# Substitutions in a nanobody directed at a pentapeptide repeat-containing protein

The target is a pentapeptide repeat-containing protein from Mesangiospermae, or possibly one domain of it.

Target sequence: QGADLSDADLRNADFSLANVTKVNLTNANLEGALVTGNTSFKGSNIYGADFTDVPLRDDQRDYLCKIADGVNTTTGNATKETLFCK

Starting nanobody, numbered sequentially rather than by an antibody scheme: QVQLVESGGGLVQAGGSLRLSCAASGSTLPFLAMGWYRQAPGKQREVVATSFLDGIIRYADSVKGRFTISRDNDKNTVDLQMNNLKPEDTADYYCRARLLGMSPDEKPYWGQGTQVTVSS

The two are predicted to dock like this:
């Protein structure tokens, strides 16, 4: 995509047929969003994004955990914790 | 409508095992995610394990290798087998479930909790 979705309420959104590449997701709430193995987050800013209940494959989660930082300003959840990062 | 009822908590010695069970009622729709959270006195609630409809399972790092989540979609139950329990596992344990296809304003469901105490 390439959209600016900072602070967006994306709870329960269906991304199964979309790419989320190069998107500003700073502080976005993605709680419960549906993704598939074809959903790419490459190049996106996920600082403070909330991934609670997002079904991510191991490769997707591992990628996101390398760049995860911050705490969501709305939910109070740390991005790394919502991704089950180490 | 949807109700989550936990059971299986109790007092157990360190090194012991407990099995928590959560039964969901009041829904004809499948759950995208079912899982367990816990809250120790004076601490924030934290995720323990989540089982997703597509078979993905995630565990908090502190419980990997000791806890096993399992799910029965026919009975709408999610269980947490807790082995090699440690005093730091002492907490109220809460079942959480999220329906597939919820609108953005809809929130996941929570049970009332079941207490687990692990004595040294």
């Amino acid at each position: 995509q390439g959209a600016d979705l900072s602070d967006a309420d994306l709870r329960n959104a269906d991304f199964s047929l979309a790419n989320v590449t190069k998107v500003n997701l700073t502080n976005a709430n993605l709680e419960g969003a549906l993704v598939t193995g074809n959903t790419s987050f490459k190049g996106s800013n996920i600082y403070g994004a909330d991934f609670t209940d997002v079904p991510l494959r191991d490769d997707q989660r591992d990628y996101l955990c390398k760049i995860a930082d911050g705490v969501n300003t709305t939910t109070g959840n740390a991005t790394k914790e919502t991704l089950f990062c180490k | 409508q949807v109700q989550l009822v936990e059971s299986g908590g109790g007092l157990v010695q360190a090194g012991g095992s407990l099995r928590l069970s959560c039964a969901a009622s009041g829904s004809t729709l499948p759950f995208l995610a079912m899982g367990w959270y816990r809250q120790a006195p004076g601490k924030q609630r934290e995720v323990v394990a989540t089982s997703f409809l597509d078979g993905i399972i995630r565990y908090a790092d502190s419980v990997k290798g000791r806890f096993t989540i399992s799910r029965d979609n026919d009975k709408n139950t999610v269980d947490l087998q807790m082995n090699n329990l440690k005093p730091e596992d002492t907490a109220d344990y809460y079942c959480r479930a999220r329906l597939l296809g919820m609108s953005p304003d809809e929130k996941p469901y929570w049970g009332q909790g079941t207490q687990v105490t692990v004595s040294s």

All structures and outcomes here come from computed predictions of the interface, and none from measurement.

Variant 1. D105R sends predicted affinity sharply down. Binder D105, in CDR3, only grazes target R11, and the arginine makes no steady contact at all. So small a change in contacts does not explain so large a loss. The starting design remains the current lead.

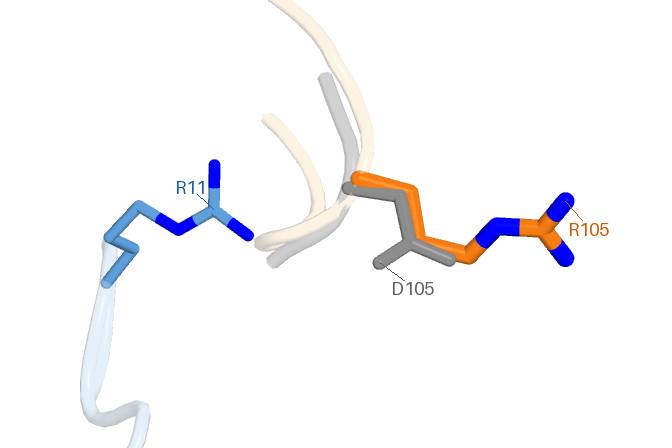
D105R is shown beside target R11, with the old side chain in gray, the new one in orange and the target in blue. The close-ups each come from a single predicted structure, whose polar contacts are dashed; a bond that most other predictions lack is treated as absent in the text.

Variant 2. Here is what F52M/R58Q does to this binder: it lowers predicted affinity. In CDR2, methionine keeps the packing of binder F52 against target D53 and P55 but loses V54. Glutamine still lies against target R61 and F84, but gives up binder R58's salt bridge to target D58 and its hydrogen bond to the target L56 backbone. Those polar losses are a plausible cause, although neither substitution is isolated. The pair is set aside.

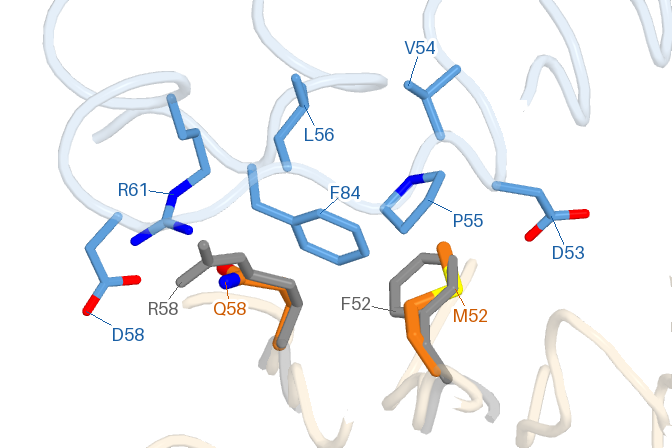
F52M/R58Q is shown with target D53, V54, P55, L56, D58, R61 and F84.

Variant 3. For L29G/M102L/D105R, the verdict is a predicted gain. Binder position 29, in CDR1, has no steady contact before or after. In CDR3, leucine rests on target N12 as methionine does, and position 105 still only brushes target R11. The contacts leave the gain unexplained, but the contrast with D105R alone suggests that its effect depends on the surrounding loops. This variant becomes the current lead.

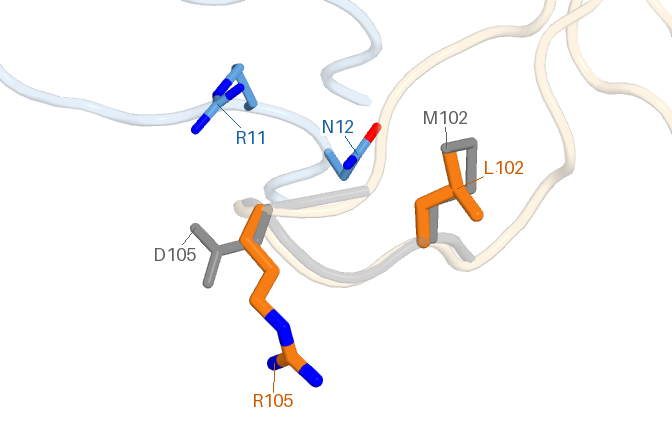
M102L and D105R are shown with target R11 and N12.

Variant 4. As a result of F52L, predicted affinity increases. Leucine retains target D53 and P55 and releases V54. Meanwhile, binder L32 shifts from target G32 to D53, and binder T50 gains contact with target F84. The smaller hydrophobic side chain may let its neighbors settle more closely against these target loops. F52L is carried forward.

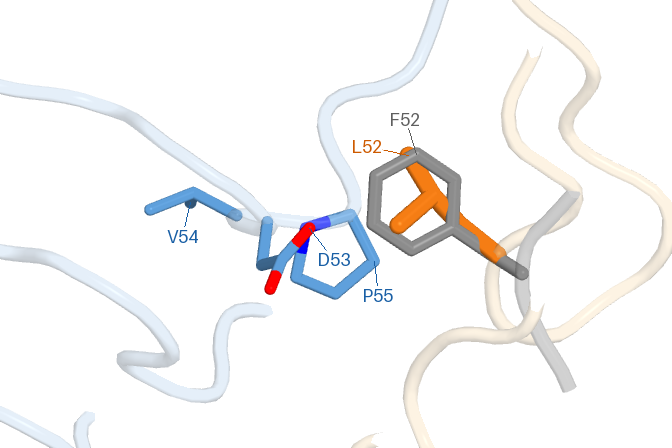
F52L is shown with target D53, V54 and P55.

Variant 5. Relative to the current lead, R96Q is predicted to bind far worse. Binder R96, in CDR3, forms salt bridges with target E31 and D53, whereas glutamine offers only a hydrogen bond to D53. A neutral amide cannot balance these carboxylates, so the acidic patch appears to need a positive partner here. R96 stays.

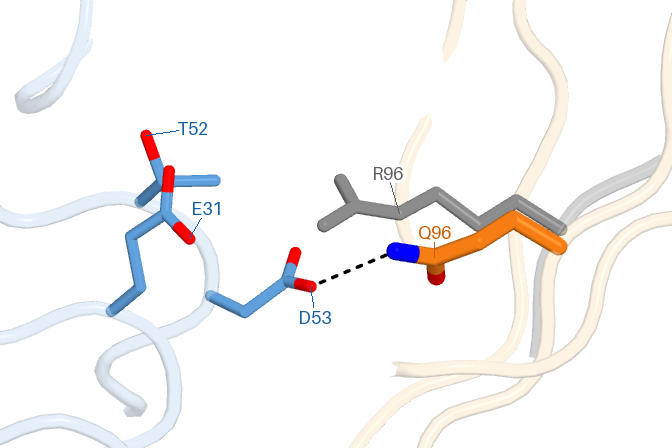
R96Q is shown with target E31, T52 and D53.

Variant 6. L99P/K107P sends predicted affinity up. Neither CDR3 position holds a steady target contact before or after. However, binder R105 now lies against target D9 and R11 and makes a backbone-to-backbone hydrogen bond with R11. Proline restricts backbone rotation, so one or both substitutions may favor a loop shape that presents R105 to the target. Both join the current lead.

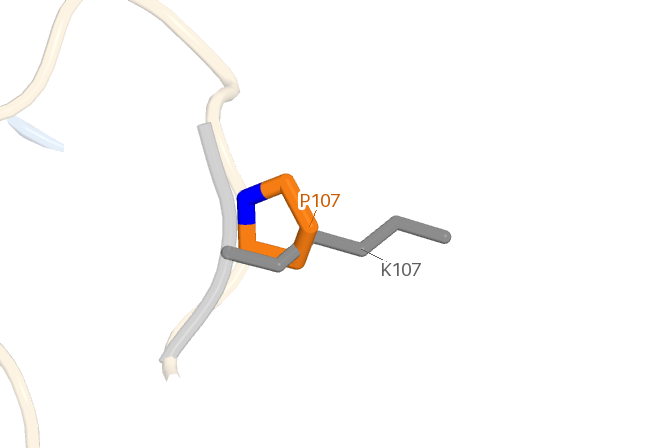
K107P is shown with no target residue near enough to draw.

Variant 7. R58K lowers this binder's predicted affinity. Lysine preserves the salt bridge to target D58 and the packing against target R61 and F84, and it too sits near the positive charge of R61. What disappears is the hydrogen bond to the target L56 backbone. Charge alone thus seems insufficient: arginine's broad guanidinium group can serve a carboxylate and a backbone carbonyl together. R58 is retained.

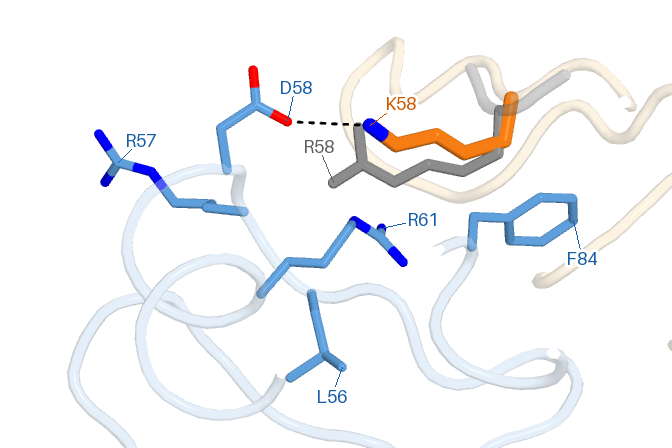
R58K is shown with target L56, R57, D58, R61 and F84.

Variant 8. The verdict on L52N/L102T is a large predicted loss. In the current lead, binder L52 rests on target D53 and P55, and binder L102 on target N12. The variant cannot be placed reliably, so its contacts are unknown. Exchanging both leucines for polar residues may weaken packing in CDR2 and CDR3 at once. Neither change is kept.

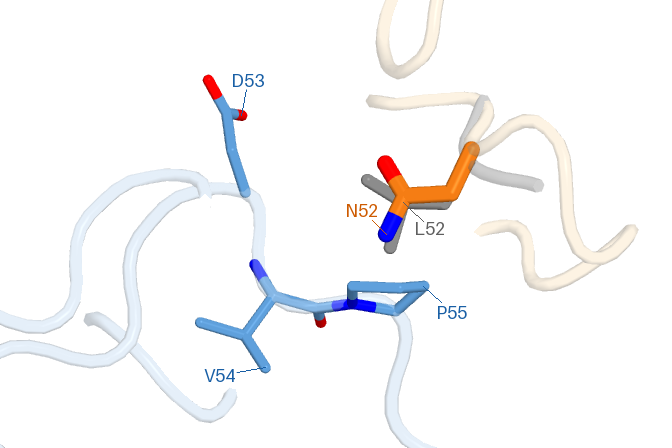
L52N, laid onto the earlier design's pose, is shown with target D53, V54 and P55.

Variant 9. As a result of I56L/L100R/P104T, predicted affinity falls steeply. Beforehand, binder I56 in CDR2 lies against target P55 and R57. In CDR3, L100 meets target L34 and P104 skims target R11 and N12. No dependable binding geometry emerges for the variant. A charge facing a target leucine, altered branching or a loosened loop could each contribute, and the current lead stands.

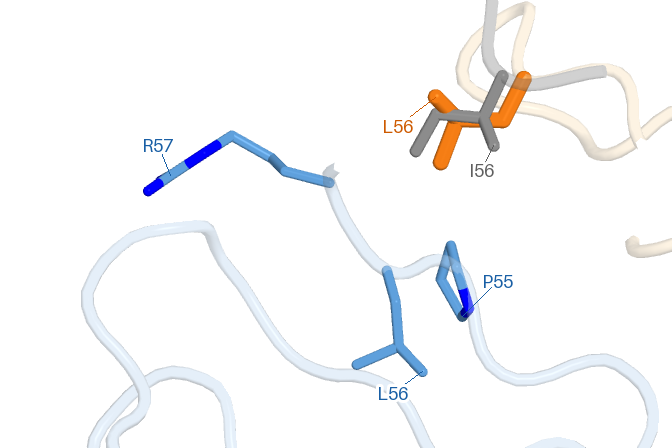
Binder I56L is shown with target P55, L56 and R57.

Variant 10. Compared with the current lead, Y59G/L102I is expected to bind worse. Binder position 59, in CDR2, remains marginal to target F84, and I102 still meets target N12. Binder R105 gains a salt bridge with target D9 but loses its backbone-to-backbone hydrogen bond with target R11. That trade may be unfavorable, or glycine may remove support from CDR2. The pair is dropped.

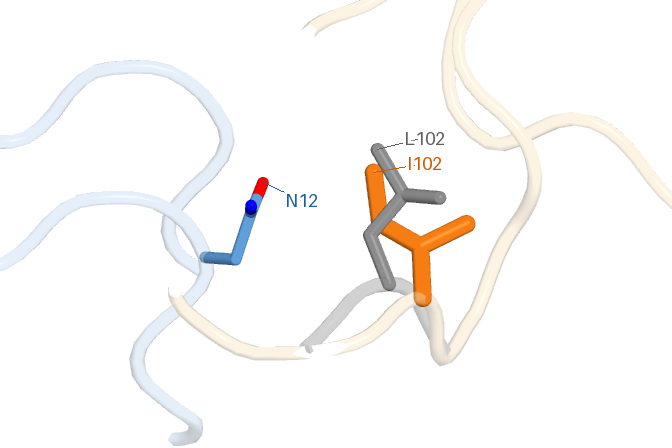
L102I is shown with target N12.

Variant 11. L53I/Y59F/L102T sends predicted affinity down. Binder L53, in CDR2, lightly touches target L34 and P55, while isoleucine sits more firmly on P55. Binder F59 still grazes target F84, and T102 keeps target N12. Binder R105, however, loses its packing against target D9 and its backbone pairing with R11. That pairing also disappears in variant 10, hinting that a beta-branched residue at 102 disturbs CDR3, though neither variant isolates the effect. The current lead is unchanged.

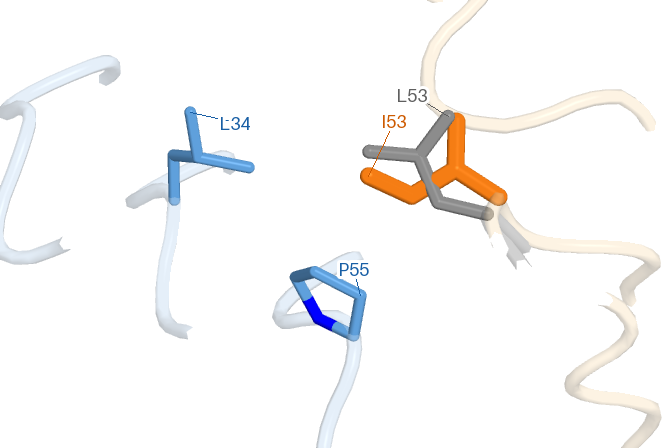
L53I is shown with target L34 and P55.

Variant 12. Here is what R58K/R96T/P104A does: it greatly lowers predicted affinity. The modelled complex is too uncertain to assign new contacts. The variant replaces the binder arginines that engage target L56 and D58 at one site and E31 and D53 at another, along with a proline at the edge of the interface. The loss agrees with the single substitutions at 58 and 96, while the share due to P104A is unknown. None is adopted.

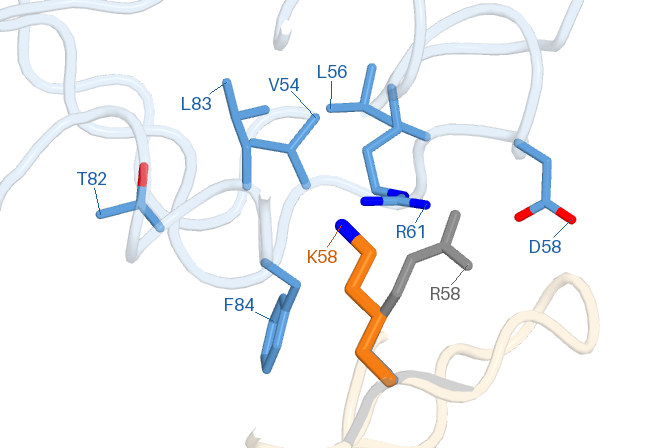
R58K, laid onto the earlier design's pose, is shown with target V54, L56, D58, R61, T82, L83 and F84.

Variant 13. For R96Q/L102I, the verdict is a large predicted loss. The current lead uses these positions to bridge target E31 and D53 and to cover target N12, but the variant finds no trustworthy placement. R96Q is very costly by itself in variant 5, so the missing charge could account for this result without L102I. Both are discarded.

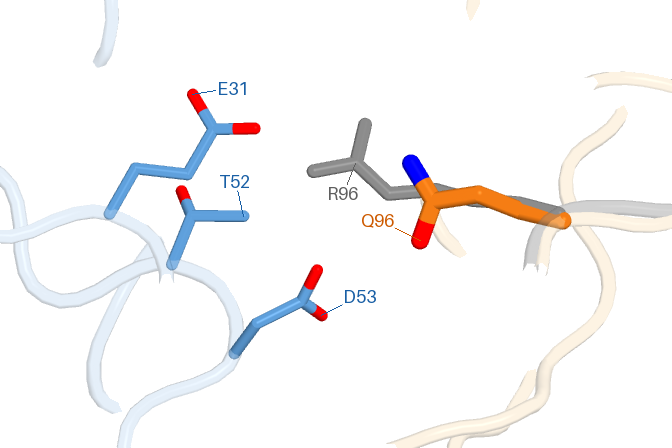
R96Q, laid onto the earlier design's pose, is shown with target E31, T52 and D53.

Variant 14. As a result of L100E/R105I, predicted affinity decreases greatly. Binder L100 sits against target L34, which glutamate hardly reaches. Isoleucine at 105 only brushes target R11, losing the packing against D9 and R11 and the hydrogen bonds to R11. A carboxylate is a poor partner for leucine, and both substitutions plausibly loosen CDR3's hold. The current lead stands.

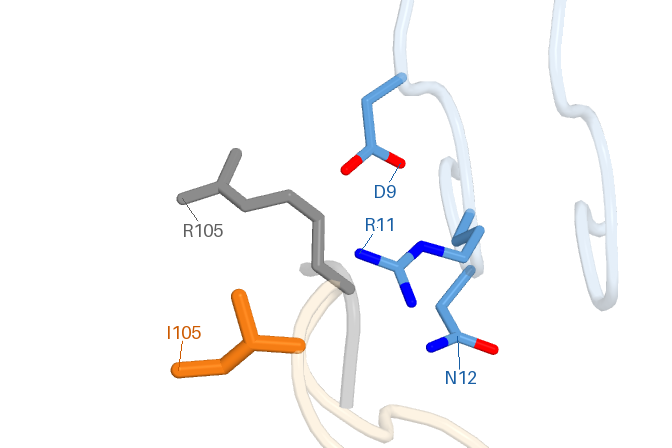
R105I is shown with target D9, R11 and N12.

Variant 15. Relative to the current lead, L32G/R58Y is expected to bind far worse. Glycine removes the CDR1 side chain that rests on target D53, and tyrosine cannot reproduce binder R58's salt bridge to target D58. Either could matter, but the variant's position on the target is too uncertain to tell. Neither is carried forward.

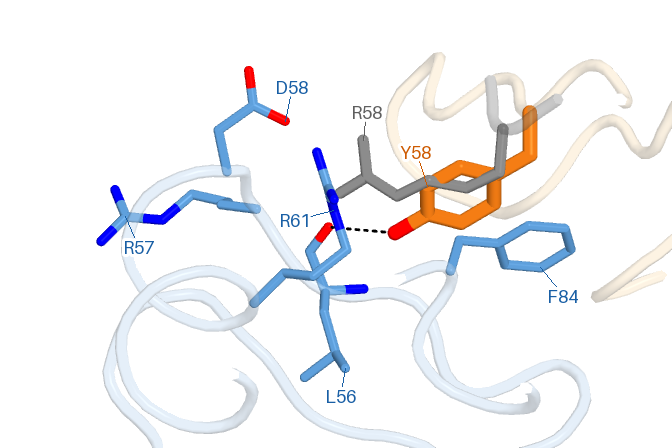
R58Y is shown with target L56, R57, D58, R61 and F84.

Variant 16. L52F/R105D, which restores two starting residues, sends predicted affinity down. Phenylalanine regains target V54. Aspartate forms a salt bridge with target R11, but lacks the backbone hydrogen bonds and lies near the like charge of target D9. Binder L32 also loses target D53, and binder L100 loses target L34. The local gains seem to come at the expense of the wider fit, and the current lead is kept.

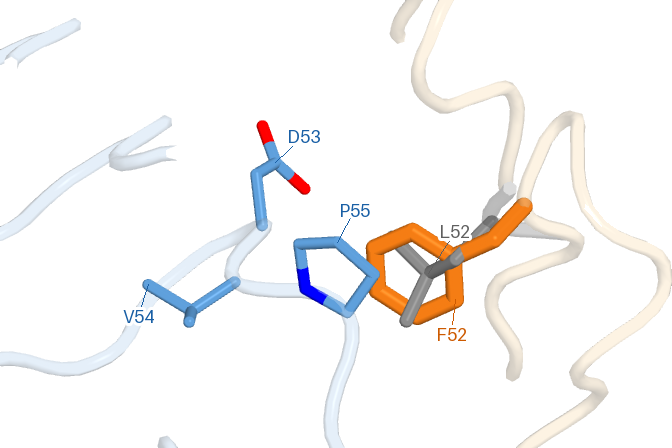
L52F is shown with target D53, V54 and P55.

The best design overall is variant 6, which carries L29G/F52L/L99P/M102L/D105R/K107P. It is predicted to bind far better than the starting nanobody, and its interface is modelled with confidence.

Final sequence: QVQLVESGGGLVQAGGSLRLSCAASGSTGPFLAMGWYRQAPGKQREVVATSLLDGIIRYADSVKGRFTISRDNDKNTVDLQMNNLKPEDTADYYCRARPLGLSPREPPYWGQGTQVTVSS

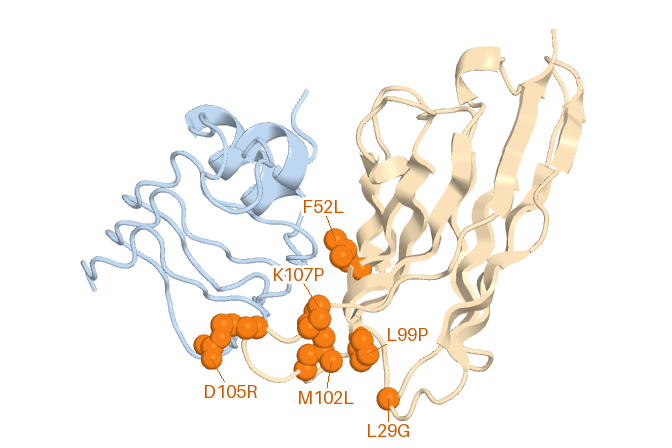
The final complex is shown with the target in pale blue, the binder in pale orange and the side chains that differ from the start as orange spheres.

Against this target, the predictions favor arginines facing the acidic residues. Binder R96 and R98 both pair with target E31 and D53, although R98 is never varied. Binder R58 engages both target D58 and the L56 backbone, which lysine does not manage.

Around these charges, the predictions favor aliphatic packing. Leucine is preferred to phenylalanine at binder position 52, against target D53 and P55. Binder L32, I56, L100 and L102 meet target D53, P55, L34 and N12 respectively, though they are tested only in combinations. In CDR3, the favored design pairs P99 and P107 with an R105 that bonds to the target R11 backbone, while binder S103 and E106 make backbone hydrogen bonds to target N12.

The predictions disfavor neutralizing binder R96 or replacing R58. Less certainly, they also disfavor a polar residue at 52, a charge at 100 and beta-branching at 102. An added contact or salt bridge is no assurance of a predicted gain when neighboring packing or backbone hydrogen bonds are lost.